# An antibody Fv against a DUF5615 family PIN-like protein

The target is a DUF5615 family PIN-like protein from Truepera sp., possibly a single domain of it. The binder is an antibody Fv, with residues numbered sequentially along VH and VL. All structures and effects on binding described here come from computational prediction, and none from measurement.

Target sequence: MKFLTDEHIPPALLRGLLRERPKLDIAEVRKAGLVGKPDPLILERAAAEGRILITRDVSTMPDYAYARVKAGLPMPGVFIWRRKASIGEVLASLLLITAVSQEEEWDQQVIYVPLD

Starting design: VH: DVQLQESGPSLVKPSQTLSLTCSVTGDSITYDNWSWIRKFPGNRLEYMGYVSHKGSADYNPSLKSRISITRDTSKNQYYLDLNSVTTEDTATYYCANNKHFYWGQGTLVTVSA VL: DIVLTQSPATLSVTPGNSVSLSCRASQSIQNNLHWYQQKSHESPRLLIKYADDPESGIPSRFSGSGSGTDFTLSINSVETEDFGMYFCQQDLEDLWTFGGGTKLEIK

Folding the sequences together gives this model.
Amino acid sequence: MKFLTDEHIPPALLRGLLRERPKLDIAEVRKAGLVGKPDPLILERAAAEGRILITRDVSTMPDYAYARVKAGLPMPGVFIWRRKASIGEVLASLLLITAVSQEEEWDQQVIYVPLD
Amino acid sequence: DVQLQESGPSLVKPSQTLSLTCSVTGDSITYDNWSWIRKFPGNRLEYMGYVSHKGSADYNPSLKSRISITRDTSKNQYYLDLNSVTTEDTATYYCANNKHFYWGQGTLVTVSA
Amino acid sequence: DIVLTQSPATLSVTPGNSVSLSCRASQSIQNNLHWYQQKSHESPRLLIKYADDPESGIPSRFSGSGSGTDFTLSINSVETEDFGMYFCQQDLEDLWTFGGGTKLEIK
């Protein structure tokens, strides 16, 4: 399962994921030269690399992800950090998702983490 | 890449409406939520409100009766209107984007007779 | 209404010494707390986002810690360019709030 994290995802989340799942392929917006880029460009990069986007952008990213789906454009998945969720809750939810699901289950999906 | 620039009058008379423009370059204002913040002479910051990427707005409750934040996507600009100003509205006014925390340079507005 | 209380209001320090600035929230804001520096005639500059994540290009002497209600900005070995105002800001809710600020000045 391949991820792209936006610049607002704390490094501690990435460290926690990689400690438990060392083989996860995680790219970071802040290391890819994408800091400050608009949501459509971030989604385009995620799609081009086959990556599920992990983001804290509750306000705007869902709309742009749905716009890609409606337009029939590639969208491997978007995981939205729930506004009031702690890092520990999000980490636990993501570890569960990586253990019990296949990457393809999230194609064209926008979901909120932690899961209910 | 995103730049924000405030513009408008530097002097406004009491009881008038203070109207400011934020001009955004380097990105479309439809990609973020856009804020107005002010700094009073005593270095206190006050968040005034924002206009969303969909054009809806929300405001600081203390200003709700006299504030309006709107946008024009064709000009890539958003606006502050503050009605019925007093000398206590003298401040430096900033525009900012919410996702990336970029701020404009600020514009000082003095409310004086 | 989430209130942020910063202390002290003024902090005098000799360059080379280390300091800590406090921000306390009236209710839990998780890690949704950001620190800014503002020098005279400049716009606020983001230092630390989400309590402990330094913004790109920020000197390593700046660090943040805390979660929930109690937050600290630490400056190790203060330099002369560090003097100015420091603000905390929360965005747990869509409407931001700011702390009252701490003035860092030369002793």
């Amino acid at each position: 399962m391949k991820f792209l994290t936006d610049e607002h995802i704390p490094p501690a989340l990435l460290r926690g994921l990689l400690r438990e799942r060392p083989k996860l392929d995680i790219a970071e917006v802040r290391k890819a030269g994408l800091v400050g880029k608009p949501d459509p460009l971030i989604l385009e990069r995620a799609a081009a690399e086959g990556r599920i986007l992990i983001t804290r952008d509750v306000s705007t990213m869902p709309d742009y992800a749905y716009a890609r789906v409606k337009a029939g454009l590639p969208m491997p998945g978007v995981f939205i950090w729930r506004r009031k969720a702690s890092i520990g809750e999000v980490l636990a939810s993501l570890l569960l998702i990586t253990a019990v699901s296949q990457e393809e289950e999230w194609d064209q999906q926008v979901i909120y983490v932690p899961l209910d | 890449d995103v730049q924000l620039q405030e513009s408008g009058p530097s002097l406004v008379k009491p009881s008038q409406t203070l109207s400011l423009t934020c001009s955004v370059t380097g990105d479309s204002i439809t990609y973020d939520n856009w804020s107005w913040i002010r700094k009073f002479p005593g270095n206190r910051l006050e968040y005034m409100g924002y206009v969303s990427h969909k054009g809806s707005a929300d405001y600081n409750p203390s200003l709700k009766s006299r504030i309006s934040i709107t946008r024009d996507t064709s000009k890539n600009q958003y606006y502050l209107d503050l009605n019925s100003v007093t000398t206590e509205d003298t401040a430096t006014y900033y525009c900012a984007n919410n996702k990336h925390f970029y701020w404009g340079q600020g514009t000082l507005v003095t409310v004086s007779a | 209404d989430i209130v942020l209380t910063q202390s002290p209001a003024t902090l005098s320090v000799t360059p080379g010494n280390s300091v800590s600035l406090s921000c306390r929230a009236s209710q839990s804001i998780q890690n949704n707390l950001h620190w800014y520096q503002q020098k005279s005639h400049e716009s606020p500059r983001l230092l630390i986002k989400y309590a402990d994540d330094p913004e790109s290009g920020i000197p390593s002497r700046f660090s943040g810690s805390g979660s929930g209600t109690d937050f600290t900005l630490s400056i190790n070995s203060v330099e002369t360019e560090d003097f100015g105002m420091y603000f905390c800001q929360q965005d747990l809710e869509d409407l931001w709030t700011f702390g009252g600020g701490t003035k860092l000045e030369i002793k």

The Fv sits across several target loops and the helices beside them. In CDR-H3, VH Lys99 pairs with target Asp39 and Asp57, while VH His100 hydrogen-bonds to Glu7. CDR-H1 lies against target Pro38, Pro40 and Tyr64, and CDR-H2 meets Thr60 and Asp63. VL covers target His8 and a basic surface formed by Arg30, Arg56, Arg83 and Lys84. The starting design is the first lead, and each variant is made from the current lead.

## 1. VL Asn31Asp

Against the starting design, VL Asn31Asp is predicted to make a better binder. The CDR-L1 asparagine hydrogen-bonds to target Arg56, and the similarly sized aspartate turns this into a salt bridge. Charge pairing probably explains the gain, though VL Asn32 also finds the backbone of target Arg83 and VH His53 packs against Asp63. The variant becomes the current lead.

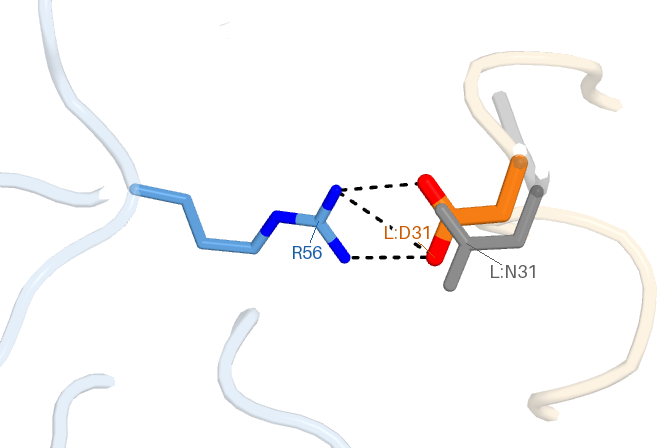
VL Asn31Asp beside target Arg56, with the old side chain in gray, the new one in orange and target residues in blue. Only one of the repeated predictions is pictured each time, with dashes for its possible hydrogen bonds; the discussion ignores those that don't recur across predictions.

## 2. VH Tyr31Trp

The model suggests that VH Tyr31Trp leaves affinity about where it was. Both aromatic side chains rest on target Pro38, Pro40 and Tyr64, so the larger ring seems to add little in CDR-H1. VH Tyr102 also meets target Gly36, without evident benefit. Tyrosine stays.

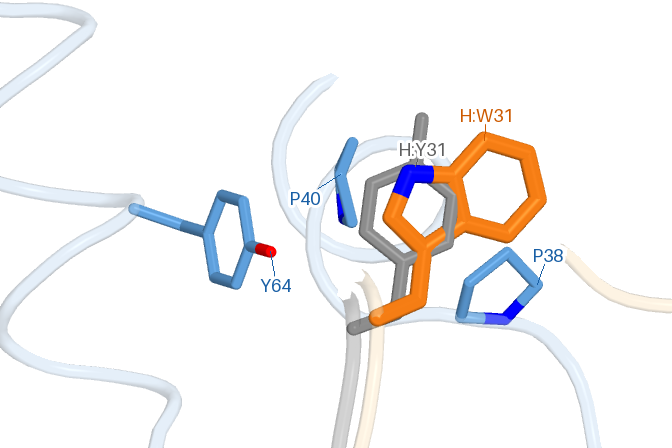
VH Tyr31Trp with target Pro38, Pro40 and Tyr64.

## 3. VL Gln30Val

Predicted binding strength for VL Gln30Val is higher than for the current lead. The CDR-L1 glutamine hydrogen-bonds to the backbone of target Lys84 and lies along Lys84, Ala85 and Ser86. Valine keeps only the packing against Lys84, so the contacts do not explain the gain, although a less flexible side chain may cost less to hold in place. Valine is carried forward.

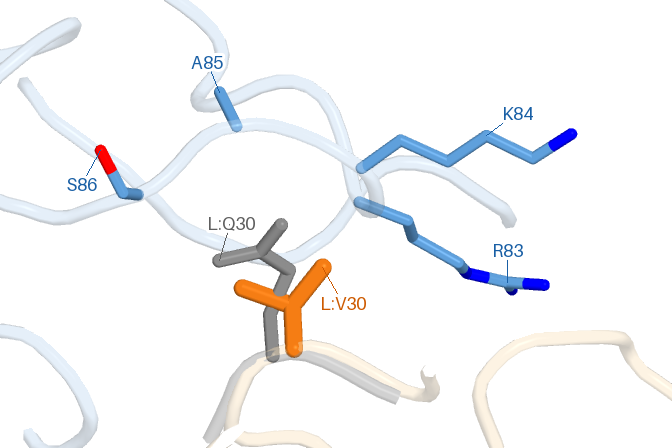
VL Gln30Val with target Arg83, Lys84, Ala85 and Ser86.

## 4. VH Tyr31Met, VH Asn33His and VL Lys49His

For VH Tyr31Met, VH Asn33His and VL Lys49His together, predicted binding is lower. VH Met31 still covers target Pro38, Pro40 and Tyr64 but lacks the backbone hydrogen bond to Tyr64. VH His33, like asparagine, only grazes target Ser59 and Thr60. In the framework, VL Lys49 sits near the like charge of target Arg30 but hydrogen-bonds to His8 and the Glu7 backbone, bonds that histidine gives up. VH His53 also loses its packing on target Asp63. No single mutation can be blamed, and none is kept.

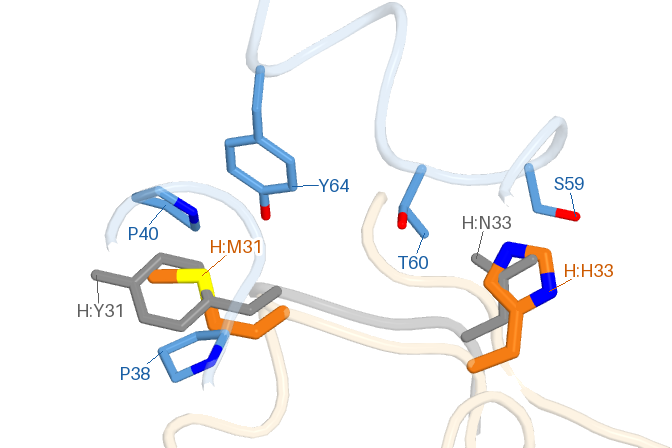
VH Tyr31Met and Asn33His with target Pro38, Pro40, Ser59, Thr60 and Tyr64.

## 5. VH Asn33His

With VH Asn33His alone, affinity is estimated to be close to that of the current lead. Neither side chain does more than brush target Ser59 and Thr60, though VL Asp94 gains a hydrogen bond to Ser59. The preceding loss therefore probably involves the other two mutations. The lead is unchanged.

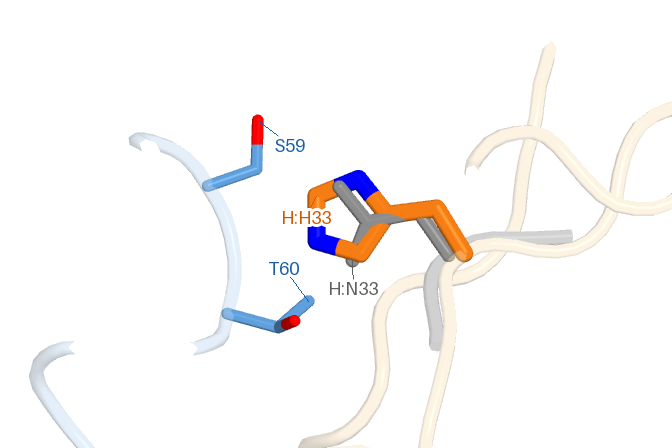
VH Asn33His with target Ser59 and Thr60.

## 6. VL Asp91Asn

Next to the current lead, VL Asp91Asn is predicted to bind better. This CDR-L3 position makes only glancing contact with target Arg83, before and after. VH Tyr102 settles against target Gly36, but that contact brought no evident benefit in variant 2, so the cause remains unclear. Asparagine joins the lead.

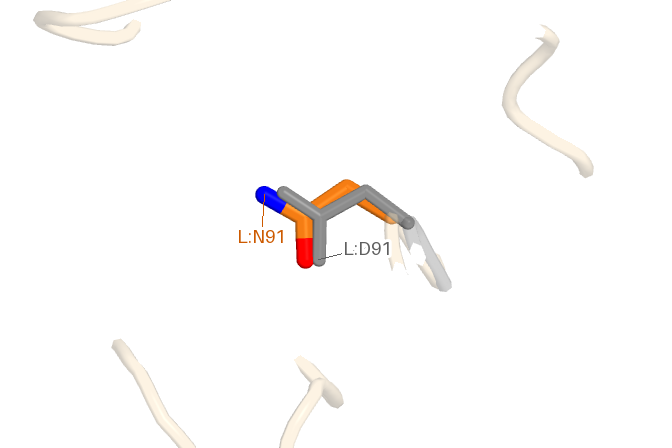
VL Asp91Asn, with no target residue close enough to be drawn.

## 7. VL Tyr50Leu

Against the current lead, VL Tyr50Leu is expected to give a poorer binder. The CDR-L2 tyrosine lies against both target His8 and Arg56, whereas leucine holds only His8. VH Phe101, VH Tyr102 and VL Asn32 also lose their contacts with target His8, Gly36 and Arg83, respectively. The broad ring probably helps seat the surrounding interface, and it is retained.

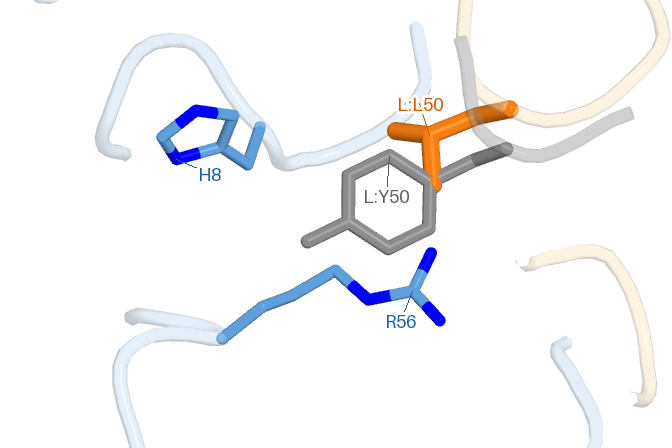
VL Tyr50Leu with target His8 and Arg56.

## 8. VH Asp32Tyr, VL Asp53Glu and VL Leu92Glu

The model suggests that combining VH Asp32Tyr, VL Asp53Glu and VL Leu92Glu leaves affinity far lower than before. In the lead, VH Asp32 skims target Thr60, VL Asp53 forms a salt bridge with Arg30, and VL Leu92 packs against Arg83 while bonding to it through the backbone. The variant has no reliable modelled placement, so the loss cannot be traced to any one contact. All three mutations are dropped.

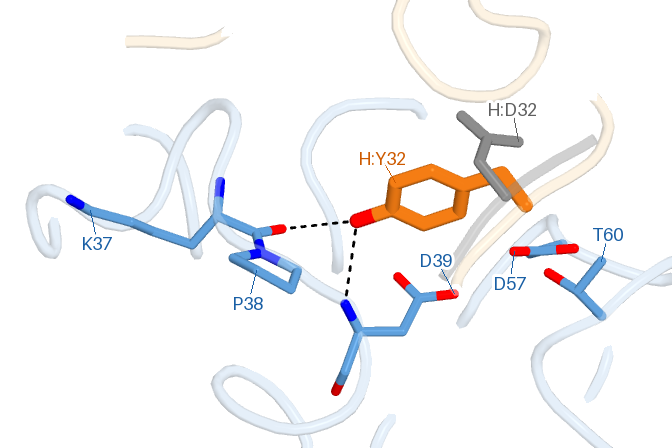
VH Asp32Tyr with target Lys37, Pro38, Asp39, Asp57 and Thr60.

## 9. VH Ser56Lys

Computed binding strength for VH Ser56Lys seems level with the current lead. Neither residue at this CDR-H2 position keeps a lasting contact with the target, which probably explains the indifference. Elsewhere, VH Lys99 exchanges its hydrogen bond to target Thr60 for packing against Asp39. Serine stays.

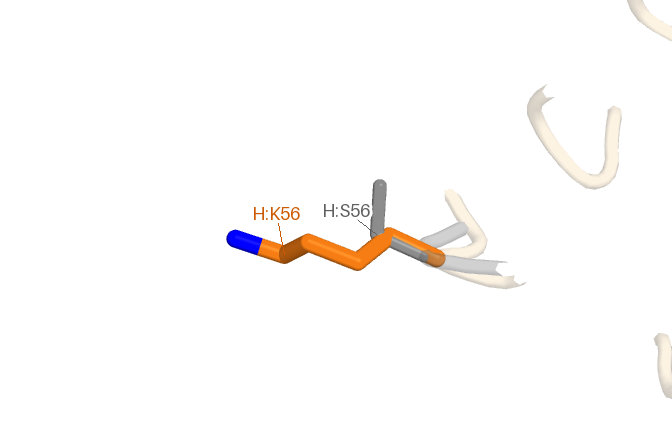
VH Ser56Lys, with no target residue near enough to appear.

## 10. VL Leu92Lys

For VL Leu92Lys, modelled binding is lower. The backbone hydrogen bond from CDR-L3 to target Arg83 survives, but leucine's packing against that residue is lost. An arginine offers a greasy stem as well as a charged tip, and leucine probably suits it better than another positive side chain does. Leucine is kept.

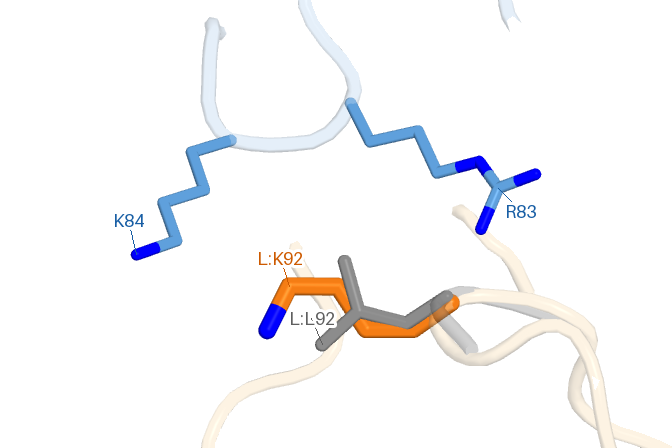
VL Leu92Lys with target Arg83 and Lys84.

## 11. VL Asp94Glu

The affinity of VL Asp94Glu is estimated to be near that of the current lead. Either acid forms the CDR-L3 salt bridge with target Arg83, whose flexible side chain can presumably accommodate the extra length. VH Asp32 also comes near the like charge of target Asp39. The mutation is not adopted.

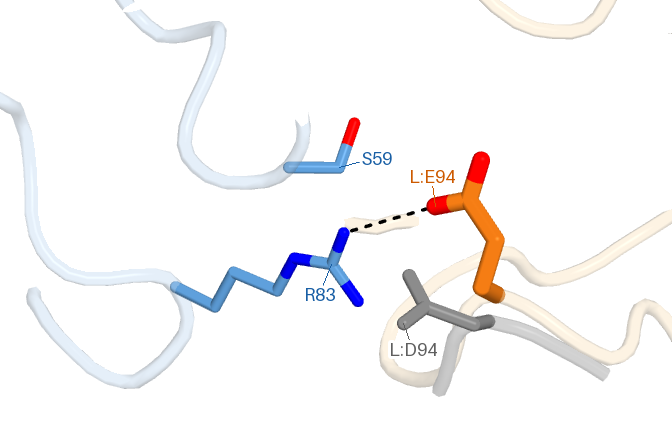
VL Asp94Glu with target Ser59 and Arg83.

## 12. VH Asp32Tyr

Next to the current lead, VH Asp32Tyr alone is predicted to bind worse. Where aspartate hardly meets target Thr60, tyrosine packs against Asp39 and makes a backbone hydrogen bond to Tyr64. VL Asp94 gains a bond to target Ser59, and VH Lys99 pairs with Asp6 while releasing Thr60. These contacts do not readily explain the loss, though the ring may crowd the acidic site around VH Lys99. The drop is smaller than in variant 8, suggesting that the VL mutations contributed there. Aspartate stays.

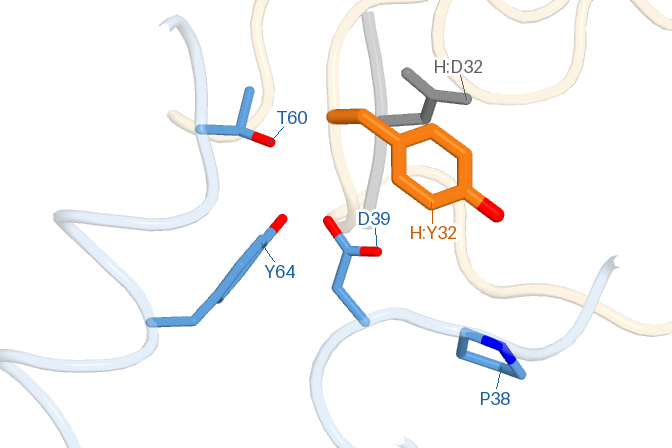
VH Asp32Tyr with target Pro38, Asp39, Thr60 and Tyr64.

## 13. VH Asn33Tyr, VH His53Asn and VL Lys49Asp

Against the current lead, VH Asn33Tyr, VH His53Asn and VL Lys49Asp together are predicted to make a better binder. VH Tyr33 packs against target Ser59 and Thr60, which asparagine and histidine scarcely reach. VH Asn53 keeps the Thr60 contact and the hydrogen bond to Asp63, but no longer packs against Asp63 or Tyr64. VL Asp49 gives up the Glu7 backbone bond and the packing on His8, yet removes the like charge near Arg30 and, unlike histidine in variant 4, still hydrogen-bonds to His8. Added packing and relieved repulsion are plausible causes, but their shares cannot be separated. All three mutations are carried forward.

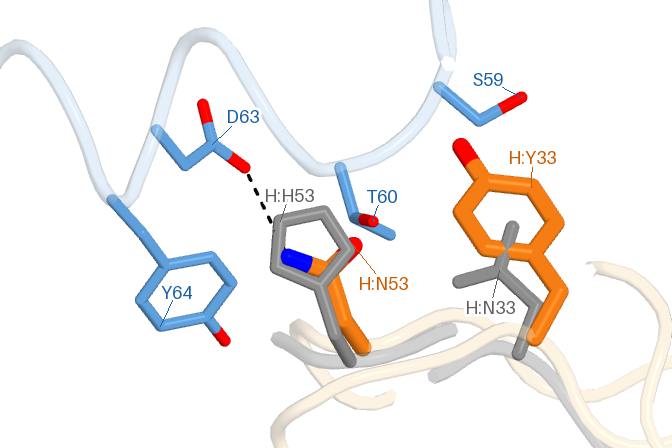
VH His53Asn and Asn33Tyr with target Ser59, Thr60, Asp63 and Tyr64.

## 14. VH Lys99Leu

The model suggests that VH Lys99Leu leaves affinity far lower than before. The CDR-H3 lysine bridges target Asp39 and Asp57, hydrogen-bonds to Thr60 and makes a backbone bond to His8. The leucine variant cannot be placed with confidence, probably because a nonpolar side chain leaves those acids without a partner. Lysine is retained.

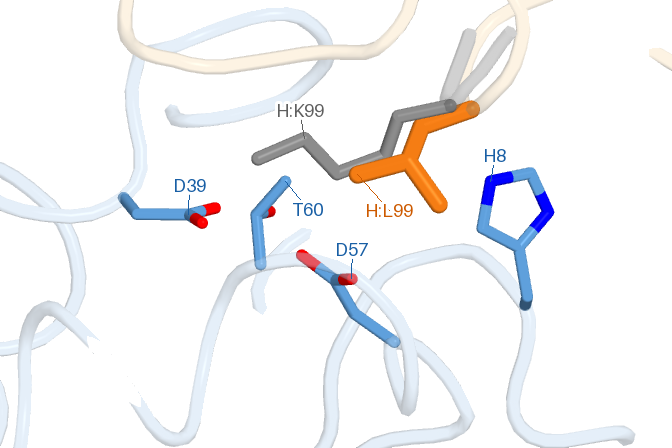
VH Lys99Leu, laid onto the earlier design's pose, with target His8, Asp39, Asp57 and Thr60.

## 15. VL Tyr50Thr

Predicted binding strength for VL Tyr50Thr is far below that of the current lead. Threonine falls almost out of reach of target His8 and Arg56, both of which tyrosine covers. Together with the milder loss for leucine, this suggests that the position needs a side chain large enough to span the two. Tyrosine stays.

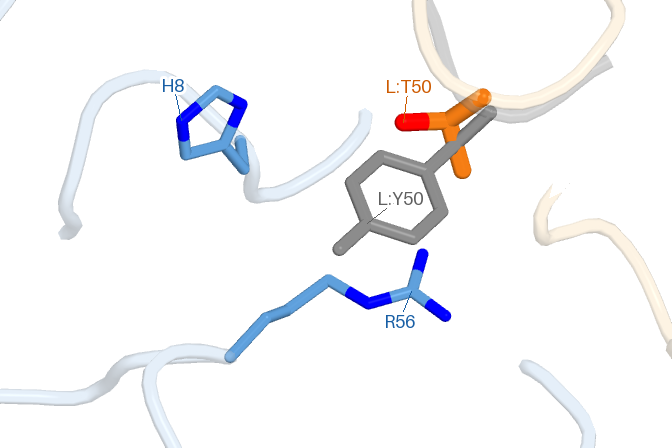
VL Tyr50Thr with target His8 and Arg56.

## 16. VH Tyr31Gly

For VH Tyr31Gly, expected binding is much lower. Glycine removes the ring that covers target Pro38, Pro40 and Tyr64, and the model finds no dependable arrangement for the complex. Since tryptophan is tolerated and methionine also reaches this patch, lost nonpolar bulk is a likely cause, perhaps with added flexibility in CDR-H1. The lead is unchanged.

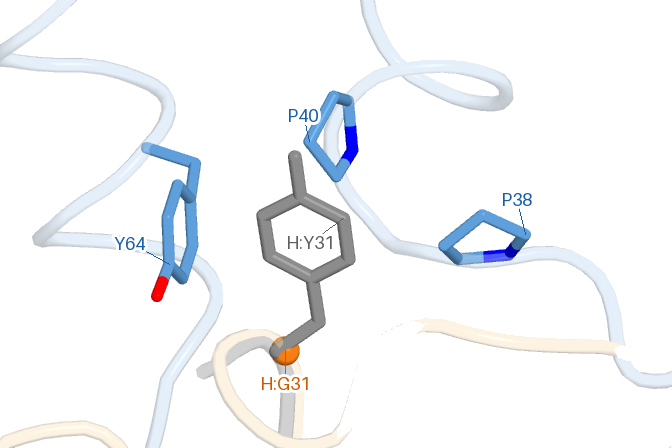
VH Tyr31Gly, laid onto the earlier design's pose, with target Pro38, Pro40 and Tyr64.

## 17. VH His100Asn

The affinity of VH His100Asn is estimated to be far lower than that of the current lead. The CDR-H3 histidine hydrogen-bonds to target Glu7 and rests against Gly36. With asparagine, the binding pose becomes uncertain. An amide can also donate a hydrogen bond, so the reach and flat face of the imidazole probably matter. Histidine is kept.

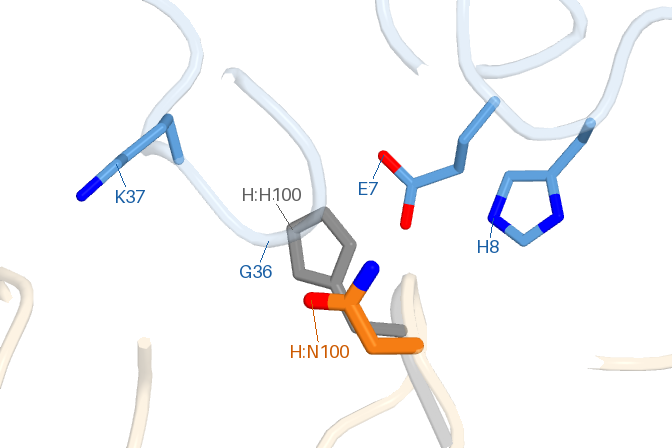
VH His100Asn, laid onto the earlier design's pose, with target Glu7, His8, Gly36 and Lys37.

## The final design

The best design overall is variant 13, which carries VH Asn33Tyr and His53Asn with VL Gln30Val, Asn31Asp, Lys49Asp and Asp91Asn. It is predicted to bind far better than the starting design, and its interface is modelled with confidence.

Final design: VH: DVQLQESGPSLVKPSQTLSLTCSVTGDSITYDYWSWIRKFPGNRLEYMGYVSNKGSADYNPSLKSRISITRDTSKNQYYLDLNSVTTEDTATYYCANNKHFYWGQGTLVTVSA VL: DIVLTQSPATLSVTPGNSVSLSCRASQSIVDNLHWYQQKSHESPRLLIDYADDPESGIPSRFSGSGSGTDFTLSINSVETEDFGMYFCQQNLEDLWTFGGGTKLEIK

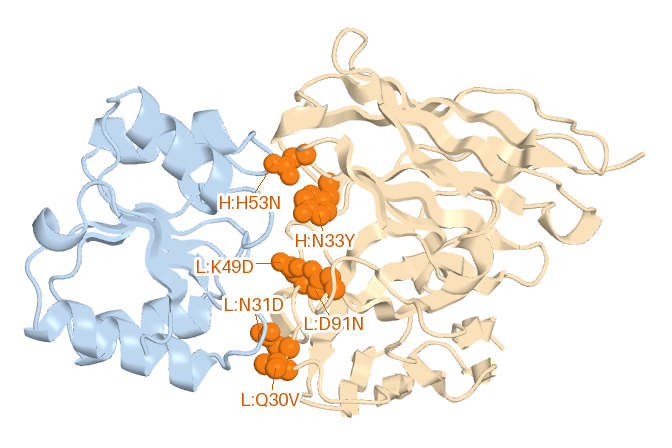
The whole final complex, with the target in pale blue, the binder in pale orange and side chains that differ from the start as orange spheres.

## What the target asks of a binder

The predictions favor keeping four anchors. VH Lys99 supplies a positive charge between target Asp39 and Asp57, and VH His100 presents a hydrogen-bonding ring to Glu7 and Gly36. VH 31 needs bulk, either tyrosine or tryptophan, over target Pro38, Pro40 and Tyr64. VL Tyr50 spans target His8 and Arg56.

Around these, the model favors acids facing the target's arginines: VL Asp31 at Arg56, and either aspartate or glutamate at VL 94 by Arg83. VL Asp53 pairs with target Arg30, though it is never varied alone. Acid is not preferred everywhere, since VL 91 does better as asparagine, and nonpolar leucine at VL 92 and valine at VL 30 suit the Arg83–Lys84 loop. VH Tyr33, VH Asn53 and VL Asp49 are supported only as a set.

The predictions argue against shrinking the ring-bearing anchors, removing the charge at VH 99, putting lysine at VL 92 or placing tyrosine at VH 32. They also warn against judging by contacts alone, since VL Val30 touches less of the target and is favored, while VH Tyr32 touches more and is not.